# Fitting a nanobody to a DUF1905 protein

A tryptophan sits in a loop of a DUF1905 domain-containing protein from Alphaproteobacteria, and in this design series a nanobody was modelled against it and the neighbouring strands. Each round mutated the best design so far, called the baseline. Both the structures and the binding changes came from computer predictions, not measurements.

Target sequence: MRHSDPMAQFRFEAKVIYWRGPSPFFFVPIPLQHSEEIRRISKVVTYGWGMIPVEAVIGGVVFSTSLFPKNETYLLPLKTNVRRKINVTADDTVSVDMTVHSGAPK

Starting nanobody, 117 residues: QLQLVESGGGLVQAGGSLRLSCTASGSAHWIGWFRQGPGKEREFVAVIYVGAGLTYYVDSVKGRFTISRDNAKNTLYLQMNSLKSEDTAVYYCAAYLDENNYRTQYWGKGTRVTVSS

Predicted complex (target, then binder):
Amino acid sequence: MRHSDPMAQFRFEAKVIYWRGPSPFFFVPIPLQHSEEIRRISKVVTYGWGMIPVEAVIGGVVFSTSLFPKNETYLLPLKTNVRRKINVTADDTVSVDMTVHSGAPK
Amino acid sequence: QLQLVESGGGLVQAGGSLRLSCTASGSAHWIGWFRQGPGKEREFVAVIYVGAGLTYYVDSVKGRFTISRDNAKNTLYLQMNSLKSEDTAVYYCAAYLDENNYRTQYWGKGTRVTVSS
């Protein structure tokens, strides 16, 4: 079994946002400075989809997902089961430890 | 095993419109469209993040193409307006599952779009 190699690591605080869009969802926005760094490596890690594979730790909960690009930044999705484990909602501030991976092999 | 079946391809004049459909046999985290023109590498066109309904497009199709999804029918659409000859390609529906440390891509067989001058 091949695992993804770490490409970069980030630690930051941000507010959870509630996305009302076509389907309501919760995100943690990635700070612009980190987003610019992530964008520079994005070709290597996205495998053509434009999303960035990550592992994140919030409140002691470890989870994997992919960042969604939005304008000049990225959004970290909080899937329902993960958000419930972390026990957060919109406008809560979270501390995030996030590792960007190279993604699955093509 | 997720199955993806495209339809709606055909011959259309430049400036015209065409709508592609993709029926999926199950759920995915991201679902979208890629295309491969004659003698070119396959390129990304558009995607929906299914959980939030967020969309993302390659710059060359912004304002002309609209990706959408009917969740009840498990069907993905690509509305293509103001078509250009450079849009001629085989269009592939694709899905991406992001499950822990295992990420899997699924591909349809494609539907051909030819844009005549």

That tryptophan, the target's W49, initially touched the binder's F34, V47, A94, Y96 and Q105. The binder's Y49, A52 and L54 covered an aromatic patch formed by the target's W19, F25, F27 and F68, while its D98 met the target's more polar T65, S66 and K79.

## Round 1: D to R at position 98

Introduced into the binder, D to R at position 98 gave a lower predicted affinity. The aspartate had rested against the target's T65 and made hydrogen bonds to S66 and, through its own backbone, K79. The arginine variant could not be placed reliably, but a positive charge near that lysine was a plausible liability.

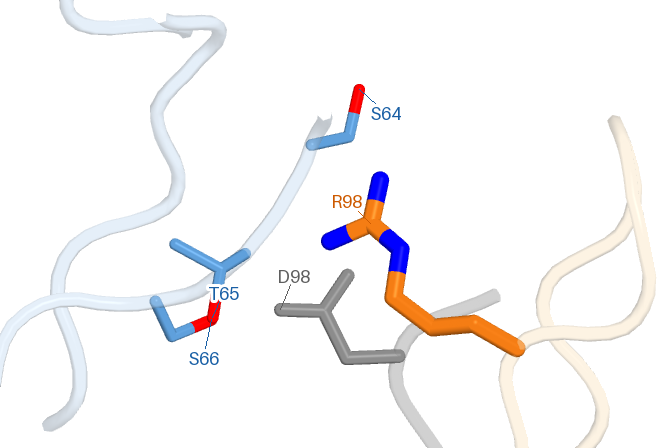
D to R at position 98, with the old side chain in gray, the new one in orange and the target's S64, T65 and S66 in blue. Throughout, dashed lines are the polar contacts of just the one model drawn; the description keeps to bonds found in a majority of the models.

## Round 2: D to E at position 98

D to E at position 98 appeared to improve modelled binding, and it entered the baseline. Glutamate kept the contacts with the target's T65 and S66 and added a salt bridge to K79. Its extra carbon probably brought the negative charge within reach of the lysine. Elsewhere, the binder's Y96 and R103 picked up contacts with the target's P105 and K106, respectively.

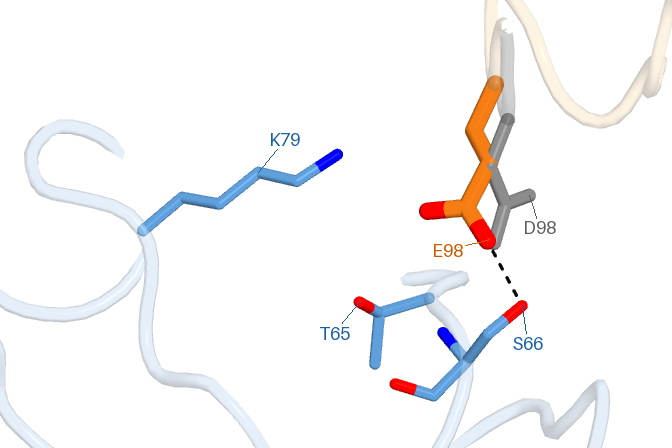
D to E at position 98, beside the target's T65, S66 and K79.

## Round 3: A to P at position 52

A to P at position 52 was expected to improve binding and was carried forward. Like alanine, proline lay against the target's F25 and F27, but it also gained packing and a backbone hydrogen bond with W19. The backbone bond to the target's S23 passed to the binder's G51. Proline's compact, rigid ring may have suited this aromatic surface, outweighing some packing lost by the binder's Y96 and R103.

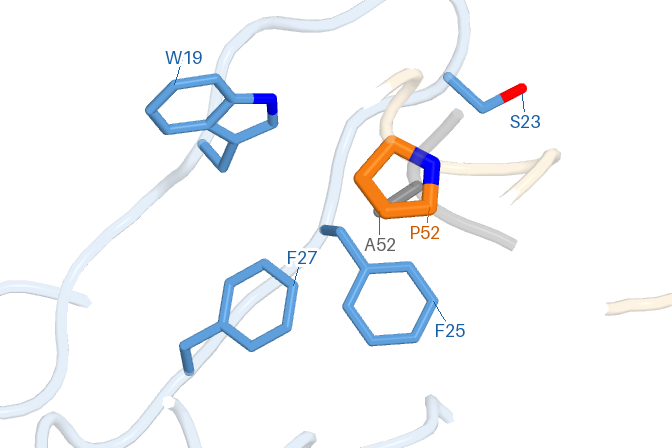
A to P at position 52, among the target's W19, S23, F25 and F27.

## Round 4: Q to Y at position 105

With Q to Y at position 105, predicted affinity fell sharply. Glutamine had hydrogen-bonded to the target's W49, whereas tyrosine only leaned on the target's W49 and P105. Other contacts shifted too, with the binder's W30 losing touch with W49. Added bulk apparently could not replace a well-placed polar group.

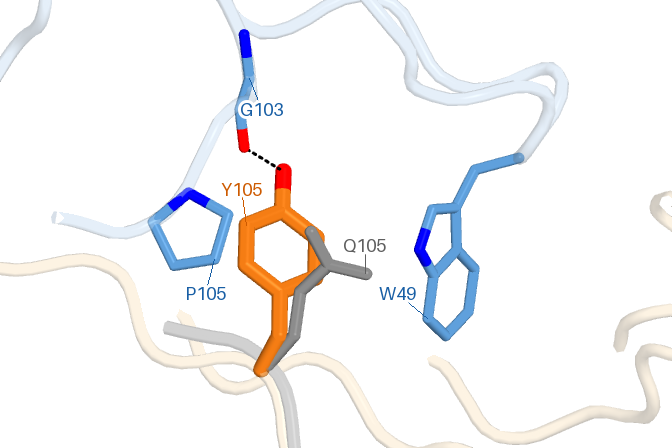
Q to Y at position 105, with the old binder laid onto the new pose near the target's W49, G103 and P105.

## Round 5: Q to D at position 105

In the prediction, Q to D at position 105 appeared to impair binding severely. Aspartate merely grazed the target's Y47 and W49, and the hydrogen bond was again missing. Although aspartate can accept such bonds, it was probably too short here. Glutamine stayed.

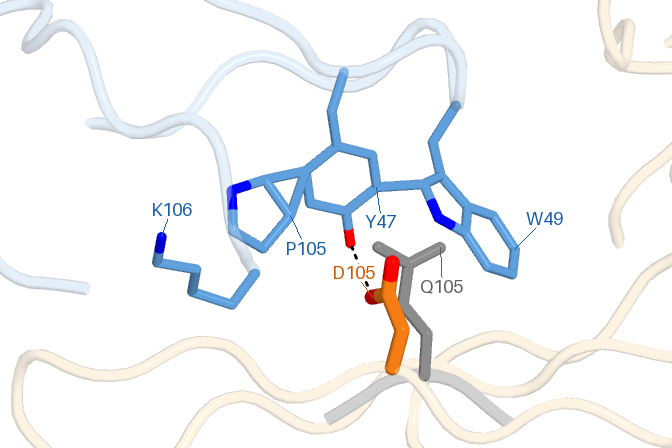
Q to D at position 105, with the target's Y47, W49, P105 and K106.

## Round 6: N to T at position 101

N to T at position 101 was expected to leave binding about as it was. Both small polar residues only brushed the target's S64, so there was seemingly little to gain or lose. The baseline kept asparagine.

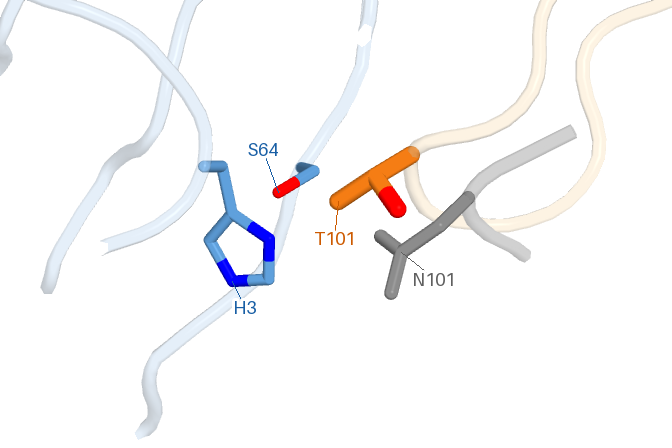
N to T at position 101, near the target's H3 and S64.

## Round 7: L to D at position 54, Y to T at position 96

Introduced together, L to D at position 54 and Y to T at position 96 gave a much poorer predicted affinity. Leucine had nestled against the target's W19, F27, F68 and K70, and tyrosine against W49. No dependable pose emerged for the variant. A charge in the aromatic patch and a smaller side chain beside W49 could each have hurt, but their effects could not be separated.

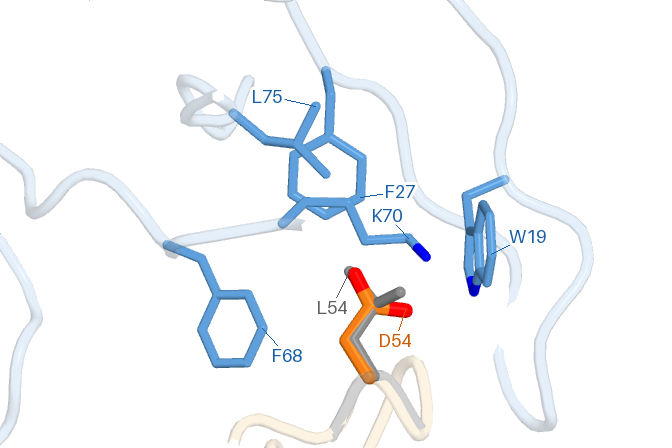
L to D at position 54, with the variant laid onto the earlier pose by the target's W19, F27, F68 and K70.

## Round 8: P to R at position 52

P to R at position 52 appeared to weaken modelled binding greatly. Proline had fitted against the target's W19, F25 and F27, while the arginine variant's placement was uncertain. A long, flexible, charged side chain was probably a poor match for a spot that accepted alanine and proline.

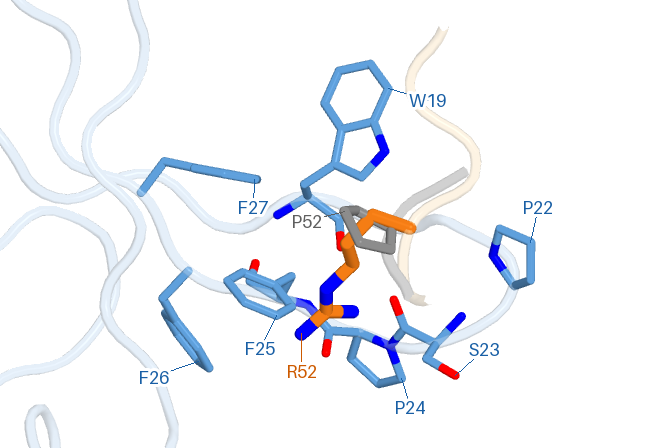
P to R at position 52, with the variant laid onto the earlier pose by the target's W19, S23, F25 and F27.

## Round 9: G to L at position 51

G to L at position 51 was expected to weaken binding considerably. Leucine reached the target's F25 and still hydrogen-bonded to S23, though no longer backbone to backbone. Meanwhile, the binder's P52 lost its bond to the target's W19, and L54 lost contact with the target's K70. Glycine may have allowed a loop shape that served its neighbours.

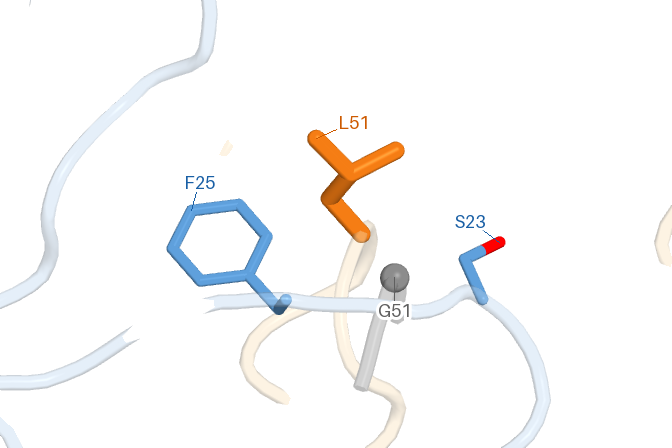
G to L at position 51, beside the target's S23 and F25.

## Round 10: P to L at position 52, E to Q at position 98

Combining P to L at position 52 with E to Q at position 98 left predicted affinity badly compromised. The new contacts could not be established. Leucine lacked the rigid ring that had met the target's aromatic patch, and neutral glutamine could not form a salt bridge with the target's K79. Either change, or both, might have been responsible.

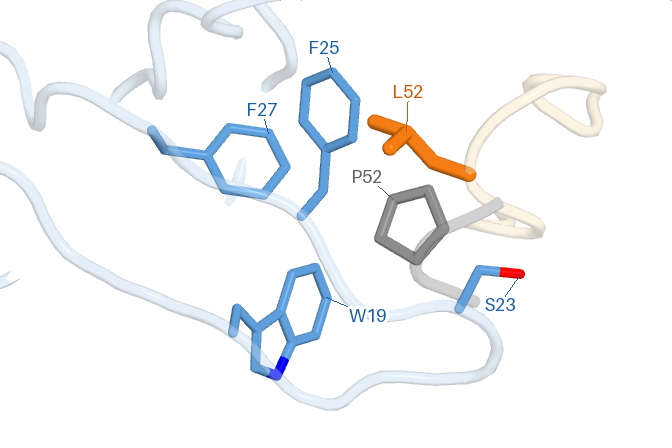
P to L at position 52, among the target's W19, S23, F25 and F27.

## Round 11: R to F at position 103

R to F at position 103 appeared to impair computed binding heavily. Arginine had made only glancing contact with the target's P53, T65 and S66, and the phenylalanine variant had no trustworthy pose. Those light contacts did not explain so large a drop.

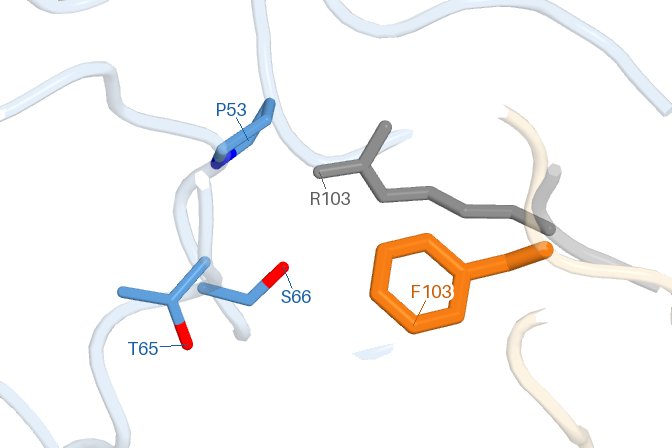
R to F at position 103, with the variant laid onto the earlier pose by the target's P53, T65 and S66.

## Round 12: E to N at position 98, R to E at position 103

E to N at position 98 with R to E at position 103 was expected to weaken binding drastically. Both original residues had faced the target's T65 and S66, but the variant's arrangement was unclear. Asparagine removed the charge that paired with the target's K79, while glutamate reversed the charge at binder position 103. Neither could be blamed alone.

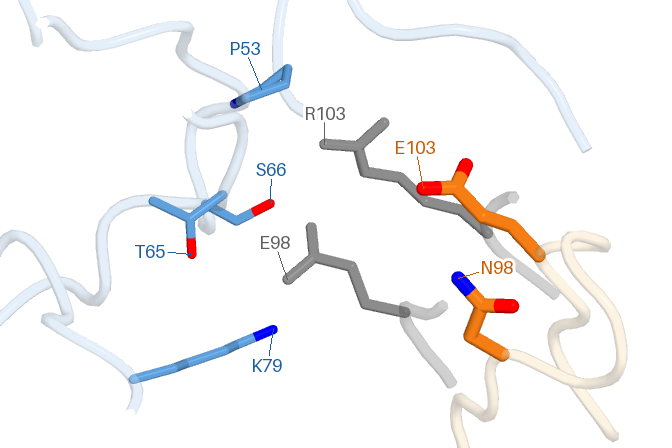
E to N at position 98 and R to E at position 103, with the variant laid onto the earlier pose by the target's P53, T65, S66 and K79.

## Round 13: R to L at position 103

Placed in the binder, R to L at position 103 gave a far lower predicted affinity. Leucine made no lasting contact with the target. The binder's W30 lost its packing on the target's W49, and E98 traded a hydrogen bond to the target's S66 for one to T65. Arginine may have supported the interface indirectly, since every variant replacing it fared poorly.

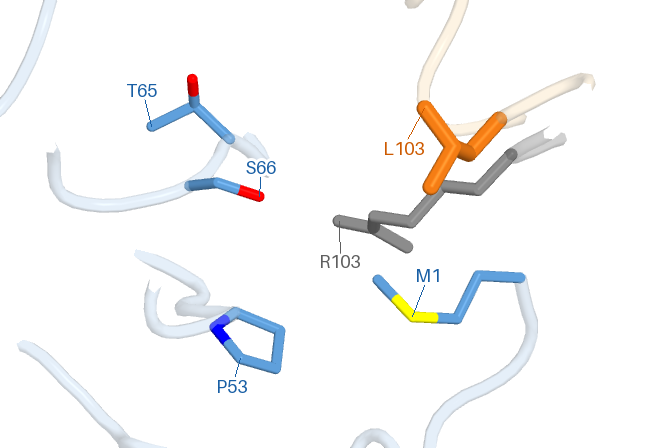
R to L at position 103, near the target's P53, T65 and S66.

## Round 14: H to D at position 29, Y to M at position 96

H to D at position 29 and Y to M at position 96 together appeared to improve modelled binding, and both joined the baseline. Histidine had lacked a steady partner, whereas aspartate formed a salt bridge with the target's K79. Flexible methionine kept tyrosine's contact with the target's W49 and also reached Y47. The binder's E98 gained a hydrogen bond to the target's T65 as well. Both mutations made chemical sense, but neither was tested alone.

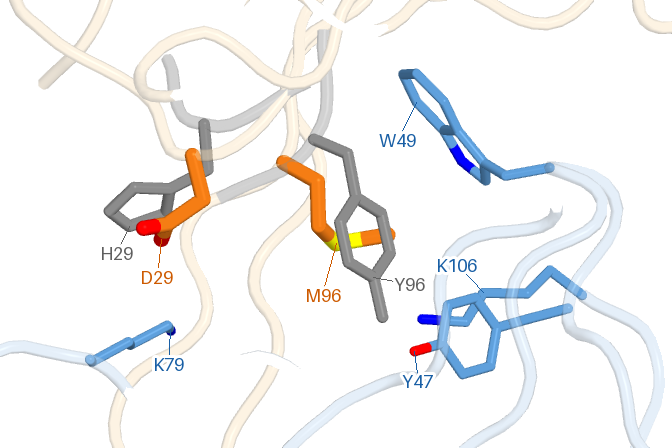
H to D at position 29 and Y to M at position 96, with the target's Y47, W49, K79 and K106.

## Round 15: V to G at position 47, T to Y at position 55

V to G at position 47 with T to Y at position 55 was expected to weaken binding substantially. Glycine gave up valine's packing against the target's W49 and F68, while tyrosine, like threonine, only skimmed F68. The binder's Y49, G51 and L54 also lost contacts, although N101 and R103 gained some. A gap left by valine was a plausible cause, though the pairing left that unproven.

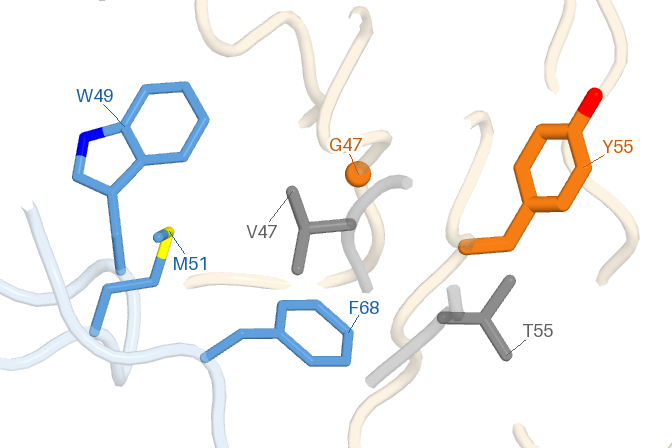
V to G at position 47 and T to Y at position 55, with the target's W49, M51 and F68.

## Round 16: L to P at position 54, A to V at position 94

Introduced as a pair, L to P at position 54 and A to V at position 94 gave a greatly reduced predicted affinity. Proline retained leucine's contacts with the target's W19, F27 and F68 but lost K70. Valine, like alanine, touched the target's W49, yet the binder's Q105 no longer hydrogen-bonded to that tryptophan. Valine may have crowded it, or proline may have strained the binder's backbone.

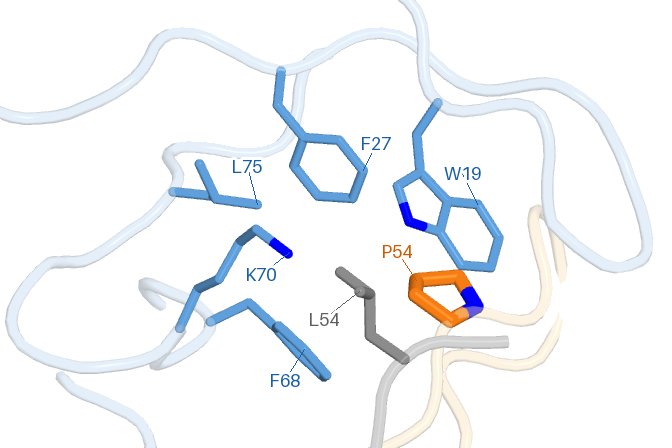
L to P at position 54, among the target's W19, F27, F68 and K70.

## What this target wants from a binder

The best design came from round 14 and was predicted to bind far better than the start. It carried H to D at position 29, A to P at position 52, Y to M at position 96 and D to E at position 98.

Final sequence: QLQLVESGGGLVQAGGSLRLSCTASGSADWIGWFRQGPGKEREFVAVIYVGPGLTYYVDSVKGRFTISRDNAKNTLYLQMNSLKSEDTAVYYCAAMLEENNYRTQYWGKGTRVTVSS

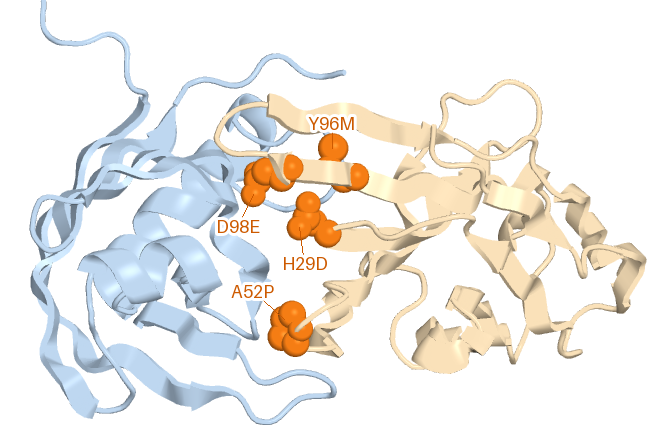
The final complex, with the target in pale blue, the binder in pale orange and the side chains that differ from the start as orange spheres.

Around the target's W49, the predictions favored a hydrophobic cradle made of the binder's W30, F34, F44, V47, A94 and M96, with Q105 supplying a hydrogen bond. On the aromatic patch, they favored a binder loop with glycine at 51, compact proline at 52 and nonpolar leucine at 54, flanked by the unvaried Y49 and Y56. Near the target's K79, they favored negative charge: glutamate at binder position 98 and possibly aspartate at 29, which was tested only alongside methionine at 96.

The predictions disfavored arginine at binder positions 52 and 98, leucine at 51, and tyrosine or aspartate at 105. Paired mutations that replaced the binder's V47 or L54 also fared poorly. Finally, they favored keeping the binder's R103, a reminder that a residue with only light contacts is not necessarily free to change.